# Mutating a nanobody against a RelE/StbE family toxin

The target was a bacterial type II toxin-antitoxin system mRNA interferase toxin of the RelE/StbE family.

Target sequence: MAAYRVVLTPAAERQLAKMPHQAREMVAAVLVALGTNPRPTGCIKLSGTEDLWRIRVRQYRVIYQILDAELIVTIVKVGDRKDVYR

Starting nanobody, numbered sequentially along the chain: EVQLVESGGGLVQAGGSLRLFCAASGFTLSGAWIAWLRQAPGKRREWVALIIDAGGTYYADSVKDRFTISRDNAKNTVSLQMNSLKPEDTAIYFCARYYRYSPTLWGQGTQVTVSS

This is the structural model for those sequences.
Amino acid sequence: MAAYRVVLTPAAERQLAKMPHQAREMVAAVLVALGTNPRPTGCIKLSGTEDLWRIRVRQYRVIYQILDAELIVTIVKVGDRKDVYR
Amino acid sequence: EVQLVESGGGLVQAGGSLRLFCAASGFTLSGAWIAWLRQAPGKRREWVALIIDAGGTYYADSVKDRFTISRDNAKNTVSLQMNSLKPEDTAIYFCARYYRYSPTLWGQGTQVTVSS
């Protein structure tokens, strides 16, 4: 039984790397969990967009896309809630 | 040869406890990201717990406060202490090594059965 492959855009990689160490690790654990369940409790499908989803990790947000046919979760953006929508 | 081997599974009554072990051979678990996952019959494999290189631990909501993941570097093992077990915890439990958010090595699994 296959899990989803989790991949990060270059932007998401840069955003994750800029986080304080402890926050980066906490977000990383959530990314691992998305690979087994891309629609966990607390995820929200973003309105007005194609297949974009959001999940909260403390003050941070993870914006991601789910491709069910390909079993891929693409992490599009990661950041503080005041910055992630820019 | 590089392997992960799970052990400690068995039959236990609801409310009981079990401790699972994940032993590594051919590589060192120190500094590795190790997860426990489980799969119930007819269901998708789900993530249960994760221990990361710095020692931080993370849990799925369904097991939070009942399960504890820990690492023993001297024995090159990771363990999962499971308390207050429920019938819905019945599954094959797997440990896996992770790199860049994806599993790179799986154990064969150990069965846990929780009777009511």

All structures and outcomes here were computed rather than measured, so read every binding effect as a prediction.

## Round 1: Ala54Ser and Gly56Ser

Let's talk about Ala54Ser and Gly56Ser: together, they helped predicted binding. In the binder's CDR2, Ala54 had only grazed target Glu25, and Gly56 had no consistent contact. Both serines hydrogen-bonded to Glu25, and binder Tyr58 also settled against it. Small hydroxyl donors suit a carboxylate, which may explain the gain, though neither mutation can be credited alone. This design became the parent, the best so far and the base for further mutations.

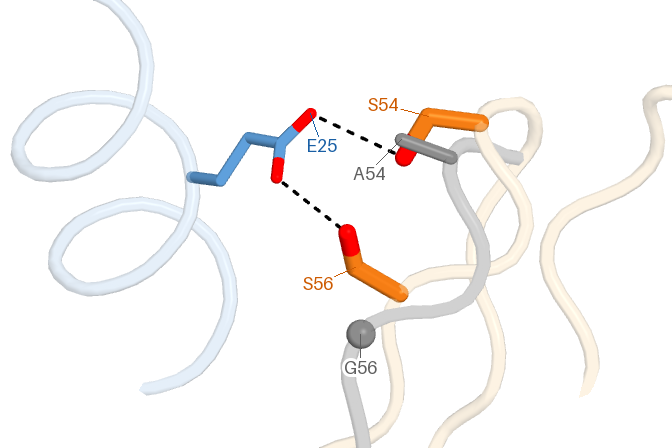
Ala54Ser and Gly56Ser beside target Glu25, with old side chains in gray, new ones in orange and the target residue in blue. Only one of the repeated predictions is pictured each time, with dashes for its possible hydrogen bonds; a bond that most other predictions lack is treated as absent in the text.

## Round 2: Arg100Tyr

Against this target, Arg100Tyr was predicted to be strongly unfavorable. Arg100, in CDR3, had formed a salt bridge with target Glu13, whereas tyrosine only brushed target Val6. The cost could have come from removing the positive charge or from accommodating a rigid ring, so the broken bridge was not necessarily the cause. Arginine stayed.

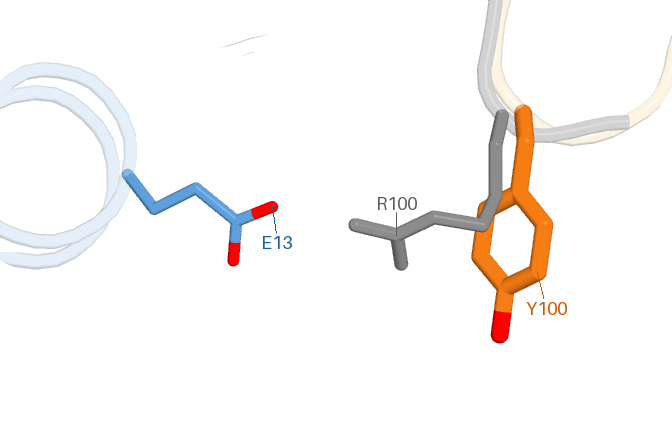
Arg100Tyr with target Glu13.

## Round 3: Tyr101Leu

Tyr101Leu reduced modeled target engagement relative to the parent. This CDR3 tyrosine lay against a hydrophobic patch formed by target Val6, Leu8, Ala28, Leu31 and Val32. Leucine reached the same residues, although binder Tyr58 lost its packing against target Glu25. A broad, flat ring probably filled the patch better than a branched chain. The mutation was dropped.

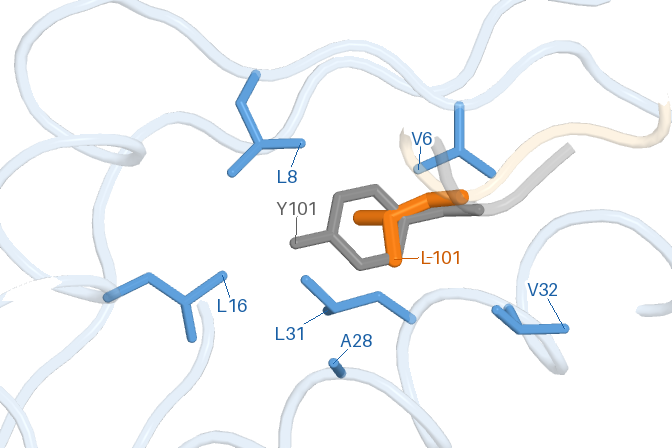
Tyr101Leu with target Val6, Leu8, Leu16, Ala28, Leu31 and Val32.

## Round 4: Tyr58Leu and Tyr98Thr

Carrying Tyr58Leu and Tyr98Thr, the nanobody was expected to bind worse than the parent. In CDR2, Leu58 still touched target Met26 and Ala29 but gave up the tyrosine's packing and hydrogen bond with Glu25. In CDR3, Thr98 scarcely reached target Val32, where the tyrosine had rested. Losing either ring might have been responsible, and neither mutation was kept.

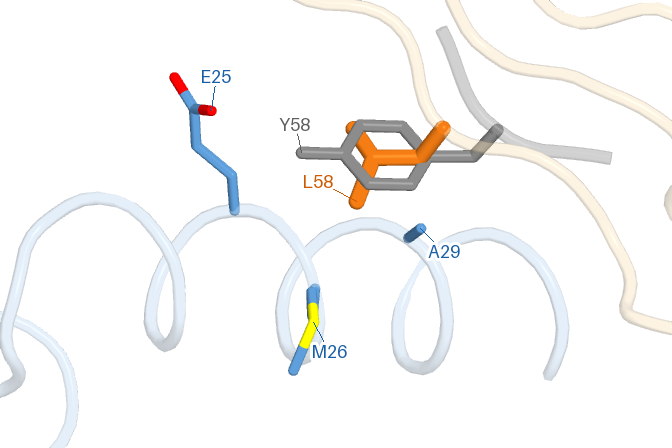
Tyr58Leu with target Glu25, Met26 and Ala29.

## Round 5: Tyr101Arg

From what the model said, Tyr101Arg likely diminished binding sharply. The variant could not be placed reliably on the target, leaving no new contacts to interpret. Putting a charge into the hydrophobic patch that tyrosine had covered was a plausible cause. The parent was retained.

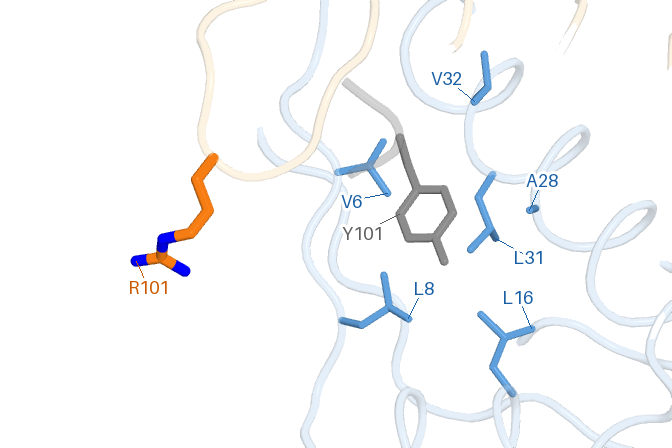
Tyr101Arg laid onto the parent's pose, with target Val6, Leu8, Leu16, Ala28, Leu31 and Val32.

## Round 6: Arg100Lys

Let's take Arg100Lys, which left predicted binding about the same. Lysine lost the salt bridge to target Glu13 and only skimmed Val6. In the framework, binder Arg44 gained contact with target Met1, while binder Leu37 lost contact with target Thr36.

The bridge itself therefore looked dispensable, and tyrosine's earlier penalty more likely reflected its shape or lack of charge. With no gain from lysine, Arg100 stayed.

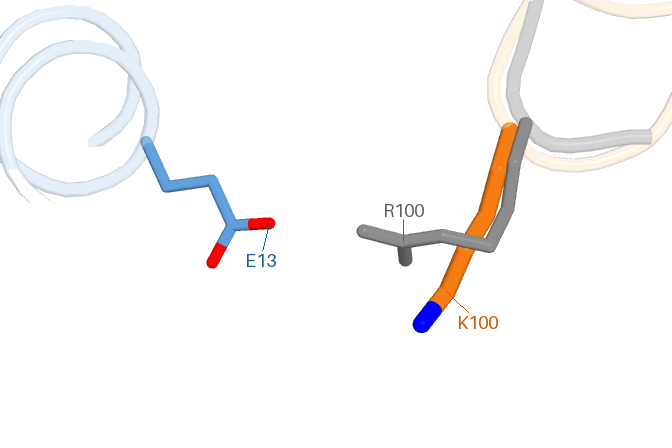
Arg100Lys with target Glu13.

## Round 7: Tyr101Trp

For Tyr101Trp, the computed verdict was unfavorable. Tryptophan kept contact with target Val6, Leu8, Ala28 and Leu31, and reached Leu16, but lost Val32. The larger ring system apparently sat differently in the patch, suggesting that fit mattered more than sheer hydrophobic area. It was not carried forward.

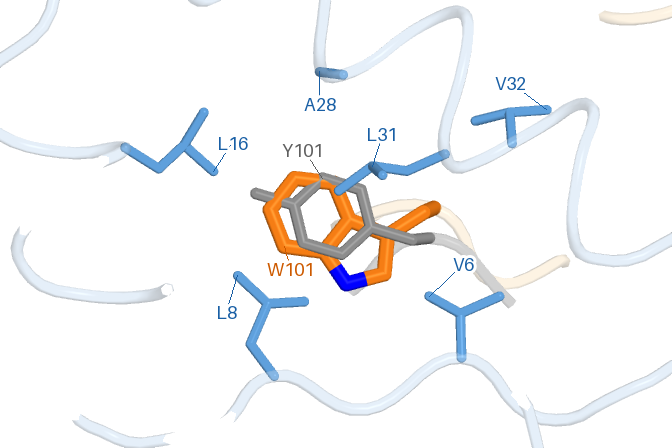
Tyr101Trp with target Val6, Leu8, Leu16, Ala28, Leu31 and Val32.

## Round 8: Ile52Arg

The effect of Ile52Arg on predicted engagement was a large reduction from the parent. Ile52, in CDR2, had leaned against target Glu25. Arginine might seem a natural partner for that glutamate, but the variant yielded no trustworthy bound arrangement. Its length may have crowded the neighboring serines, although there were no contacts to confirm this. Isoleucine remained.

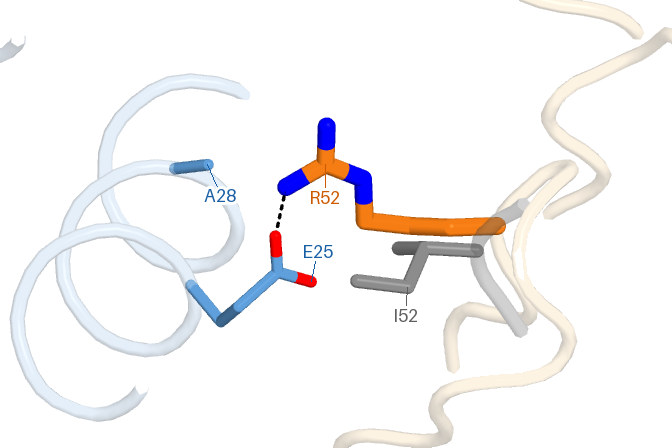
Ile52Arg with target Glu25 and Ala28.

## Round 9: Pro103Lys

With Pro103Lys, the nanobody was predicted to bind far worse than the parent. This CDR3 proline had made only glancing contact with target Ala3, yet the lysine variant had no dependable placement. So slight a contact did not explain the loss. Proline restricts the backbone and may have held the loop in shape, and it was retained.

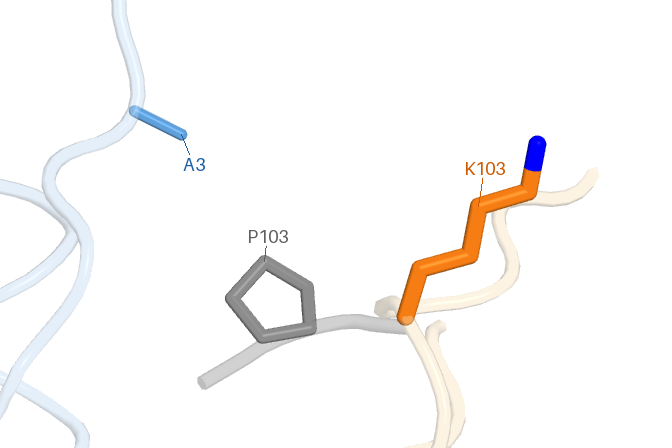
Pro103Lys laid onto the parent's pose, with target Ala3.

## Round 10: Tyr98Phe

According to the model, Tyr98Phe likely weakened binding. Both rings rested on target Val32, so the contacts offered no explanation. Since phenylalanine lacks only the hydroxyl, that group presumably contributed something, perhaps by supporting CDR3 or interacting with water. The parent kept Tyr98.

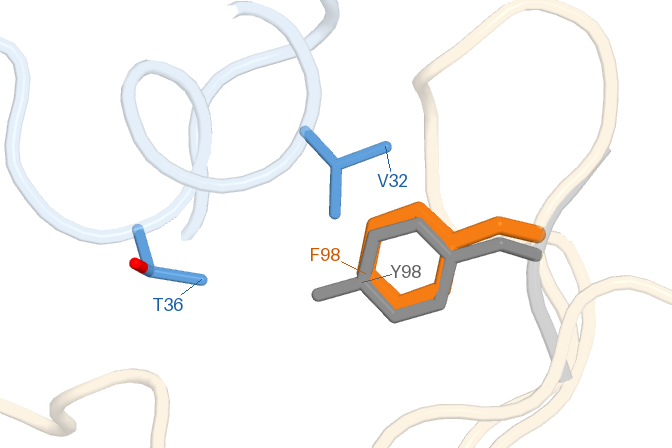
Tyr98Phe with target Val32 and Thr36.

## Round 11: Tyr101Thr

Let's turn to Tyr101Thr, which hurt predicted binding badly. Tyrosine had spanned the target's strand residues Val6 and Leu8 and helix residues Ala28, Leu31 and Val32. With threonine, no convincing complex emerged. It was probably too short and polar to cover that surface, and it was discarded.

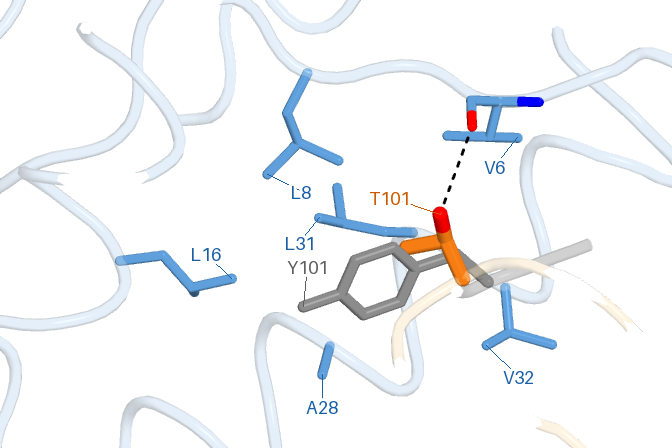
Tyr101Thr with target Val6, Leu8, Leu16, Ala28, Leu31 and Val32.

## Round 12: Ser102Val

Ser102Val came out as unfavorable in the predictions. Ser102, in CDR3, had hydrogen-bonded to the backbone of target Val6. Valine, whose side chain cannot make that bond, lay against target Arg5 instead. The new packing apparently did not repay the lost polar interaction, so the parent stood.

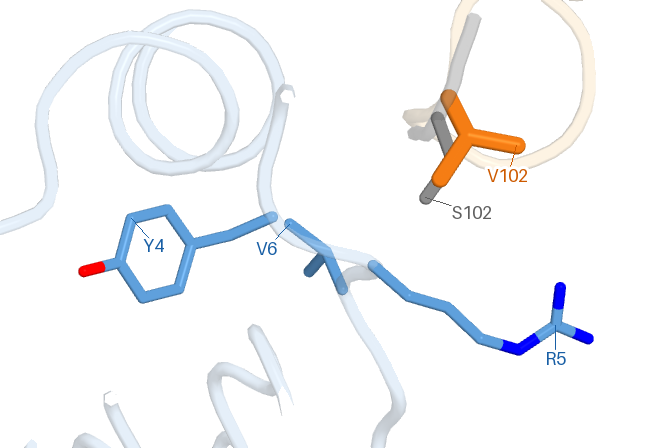
Ser102Val with target Tyr4, Arg5 and Val6.

## Round 13: Tyr58Phe

Tyr58Phe improved computed target engagement relative to the parent. The ring stayed against target Glu25, Met26 and Ala29 while shedding its hydrogen bond to Glu25. Elsewhere, binder Arg44 picked up target Met1, and binder Leu37 let go of target Thr36.

With the binder's serines already engaging Glu25, the tyrosine hydroxyl may have cost more to strip of water than its bond returned. This also suggested that losing that bond had not been the trouble in round 4. The Phe58 design became the parent.

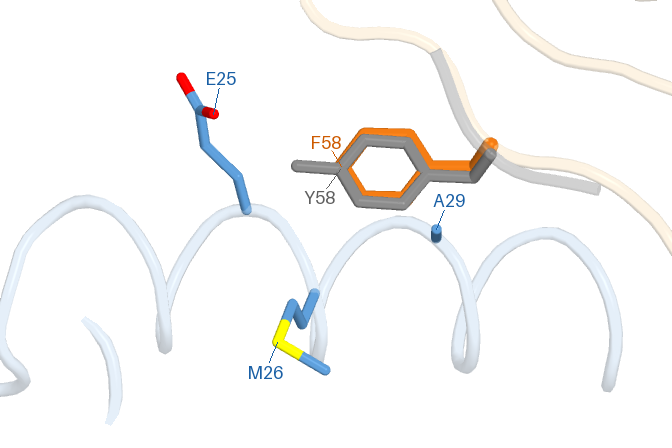
Tyr58Phe with target Glu25, Met26 and Ala29.

## Round 14: Gly31Asp

Carrying Gly31Asp, the nanobody was expected to bind like the parent. Neither residue at this CDR1 position made lasting contact with the target, so the added charge was probably too remote to matter. It was not adopted.

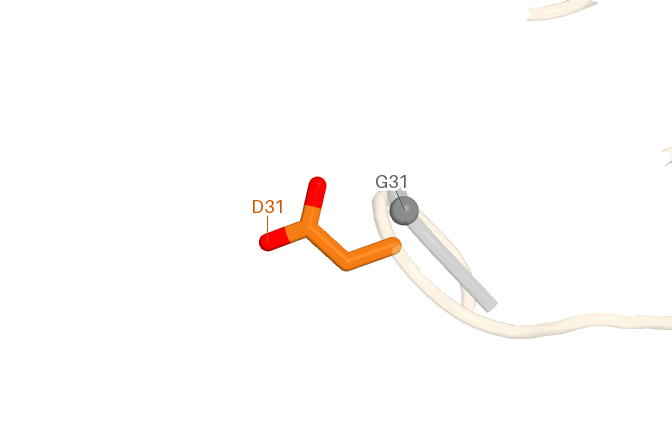
Gly31Asp, with no target residue close enough to draw.

## Round 15: Ser56Thr

Going by the model, Ser56Thr likely had no appreciable effect on binding. Threonine preserved serine's hydrogen bond to target Glu25, suggesting that the hydroxyl was the useful feature and that an extra methyl group was tolerated. Serine stayed in the parent.

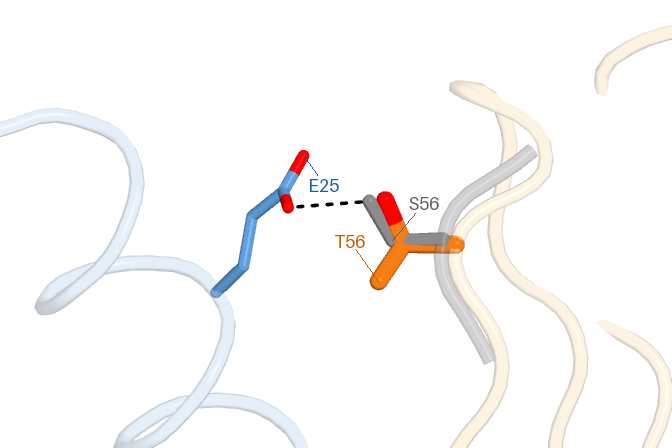
Ser56Thr with target Glu25.

## Round 16: Tyr101Phe

Let's look at Tyr101Phe: it left predicted binding essentially unchanged. Phenylalanine retained target Val6, Leu8, Ala28, Leu31 and Val32, and added Leu16. Alongside the leucine, arginine, tryptophan and threonine results, this pointed to a single aromatic ring as the important feature, with the hydroxyl optional. The parent kept tyrosine.

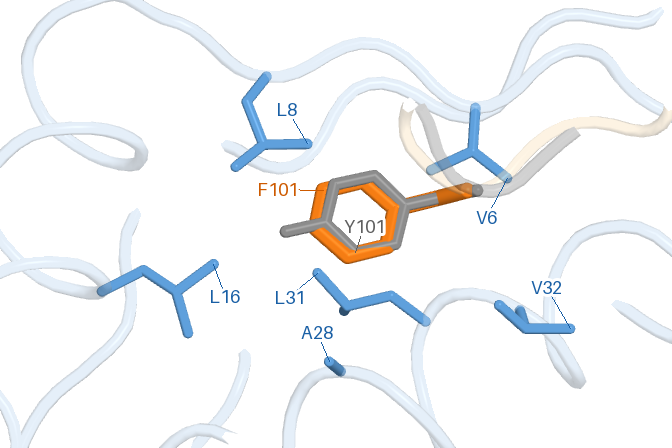
Tyr101Phe with target Val6, Leu8, Leu16, Ala28, Leu31 and Val32.

## Round 17: Ser56Asp

The prediction for Ser56Asp against the target was strongly unfavorable. Serine's hydrogen bond to target Glu25 gave way to a negative charge beside that carboxylate, and binder Leu50 lost contact with target Val32. Repulsion was the likeliest reason, since the similarly sized but neutral threonine had been tolerated. The mutation was dropped.

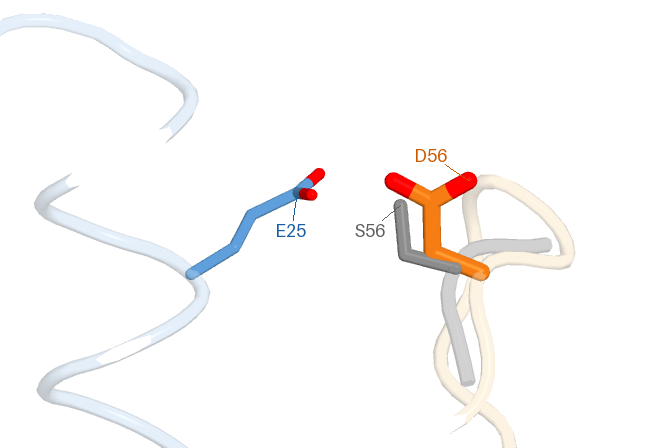
Ser56Asp with target Glu25.

## Round 18: Ser102Asn

Ser102Asn raised modeled engagement above the parent's. Asparagine kept the hydrogen bond to the backbone of target Val6 and also nestled against Arg5 and Val6. Where valine had traded the bond for packing, asparagine supplied both, which probably accounted for the gain. This design became the parent.

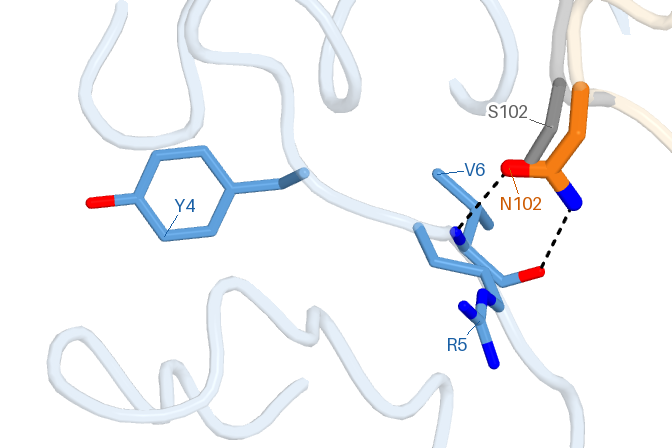
Ser102Asn with target Tyr4, Arg5 and Val6.

## Round 19: Ile34Met

With Ile34Met, the nanobody was predicted to bind much like the parent. Neither side chain at this CDR1 position engaged the target consistently. The position usually faces a nanobody's core, where one hydrophobic residue could plausibly replace another. Isoleucine was kept.

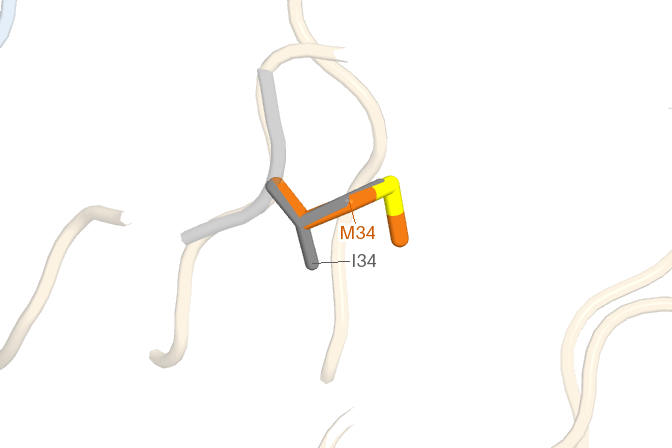
Ile34Met, with no target residue near enough to show.

## The final design

The best design came from round 18 and carried Ala54Ser, Gly56Ser, Tyr58Phe and Ser102Asn. Its predicted binding was far better than the starting nanobody's, and its interface was modeled with confidence.

Final sequence: EVQLVESGGGLVQAGGSLRLFCAASGFTLSGAWIAWLRQAPGKRREWVALIIDSGSTFYADSVKDRFTISRDNAKNTVSLQMNSLKPEDTAIYFCARYYRYNPTLWGQGTQVTVSS

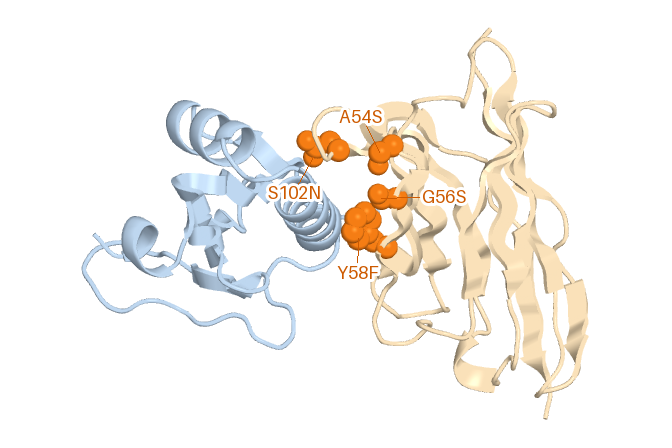
The whole final complex, with the target in pale blue, the binder in pale orange and side chains that differ from the start as orange spheres.

## What this target wants from a binder

The predictions favored a single aromatic ring, tyrosine or phenylalanine, at binder position 101, covering target Val6, Leu8, Ala28, Leu31 and Val32. Nearby, binder position 98 did better with tyrosine than phenylalanine. Binder Trp33, Trp47 and Leu50 also lay along the target helix in the final model, but were never varied.

Around target Glu25, the predictions favored small, neutral hydrogen-bond donors on the binder: serines at 54 and 56, introduced as a pair, with threonine equally acceptable at 56. Binder Ile52 and Phe58 supplied the surrounding packing. At the target's strand, asparagine was the best residue tried at binder position 102, combining a backbone hydrogen bond with close contact. Binder position 100 accepted arginine or lysine, even though only arginine bridged to target Glu13.

The binder changes to avoid, by these predictions, were aspartate at 56, arginine at 52, tyrosine at 100, valine at 102, lysine in place of Pro103, and smaller, bulkier or charged replacements for the ring at 101.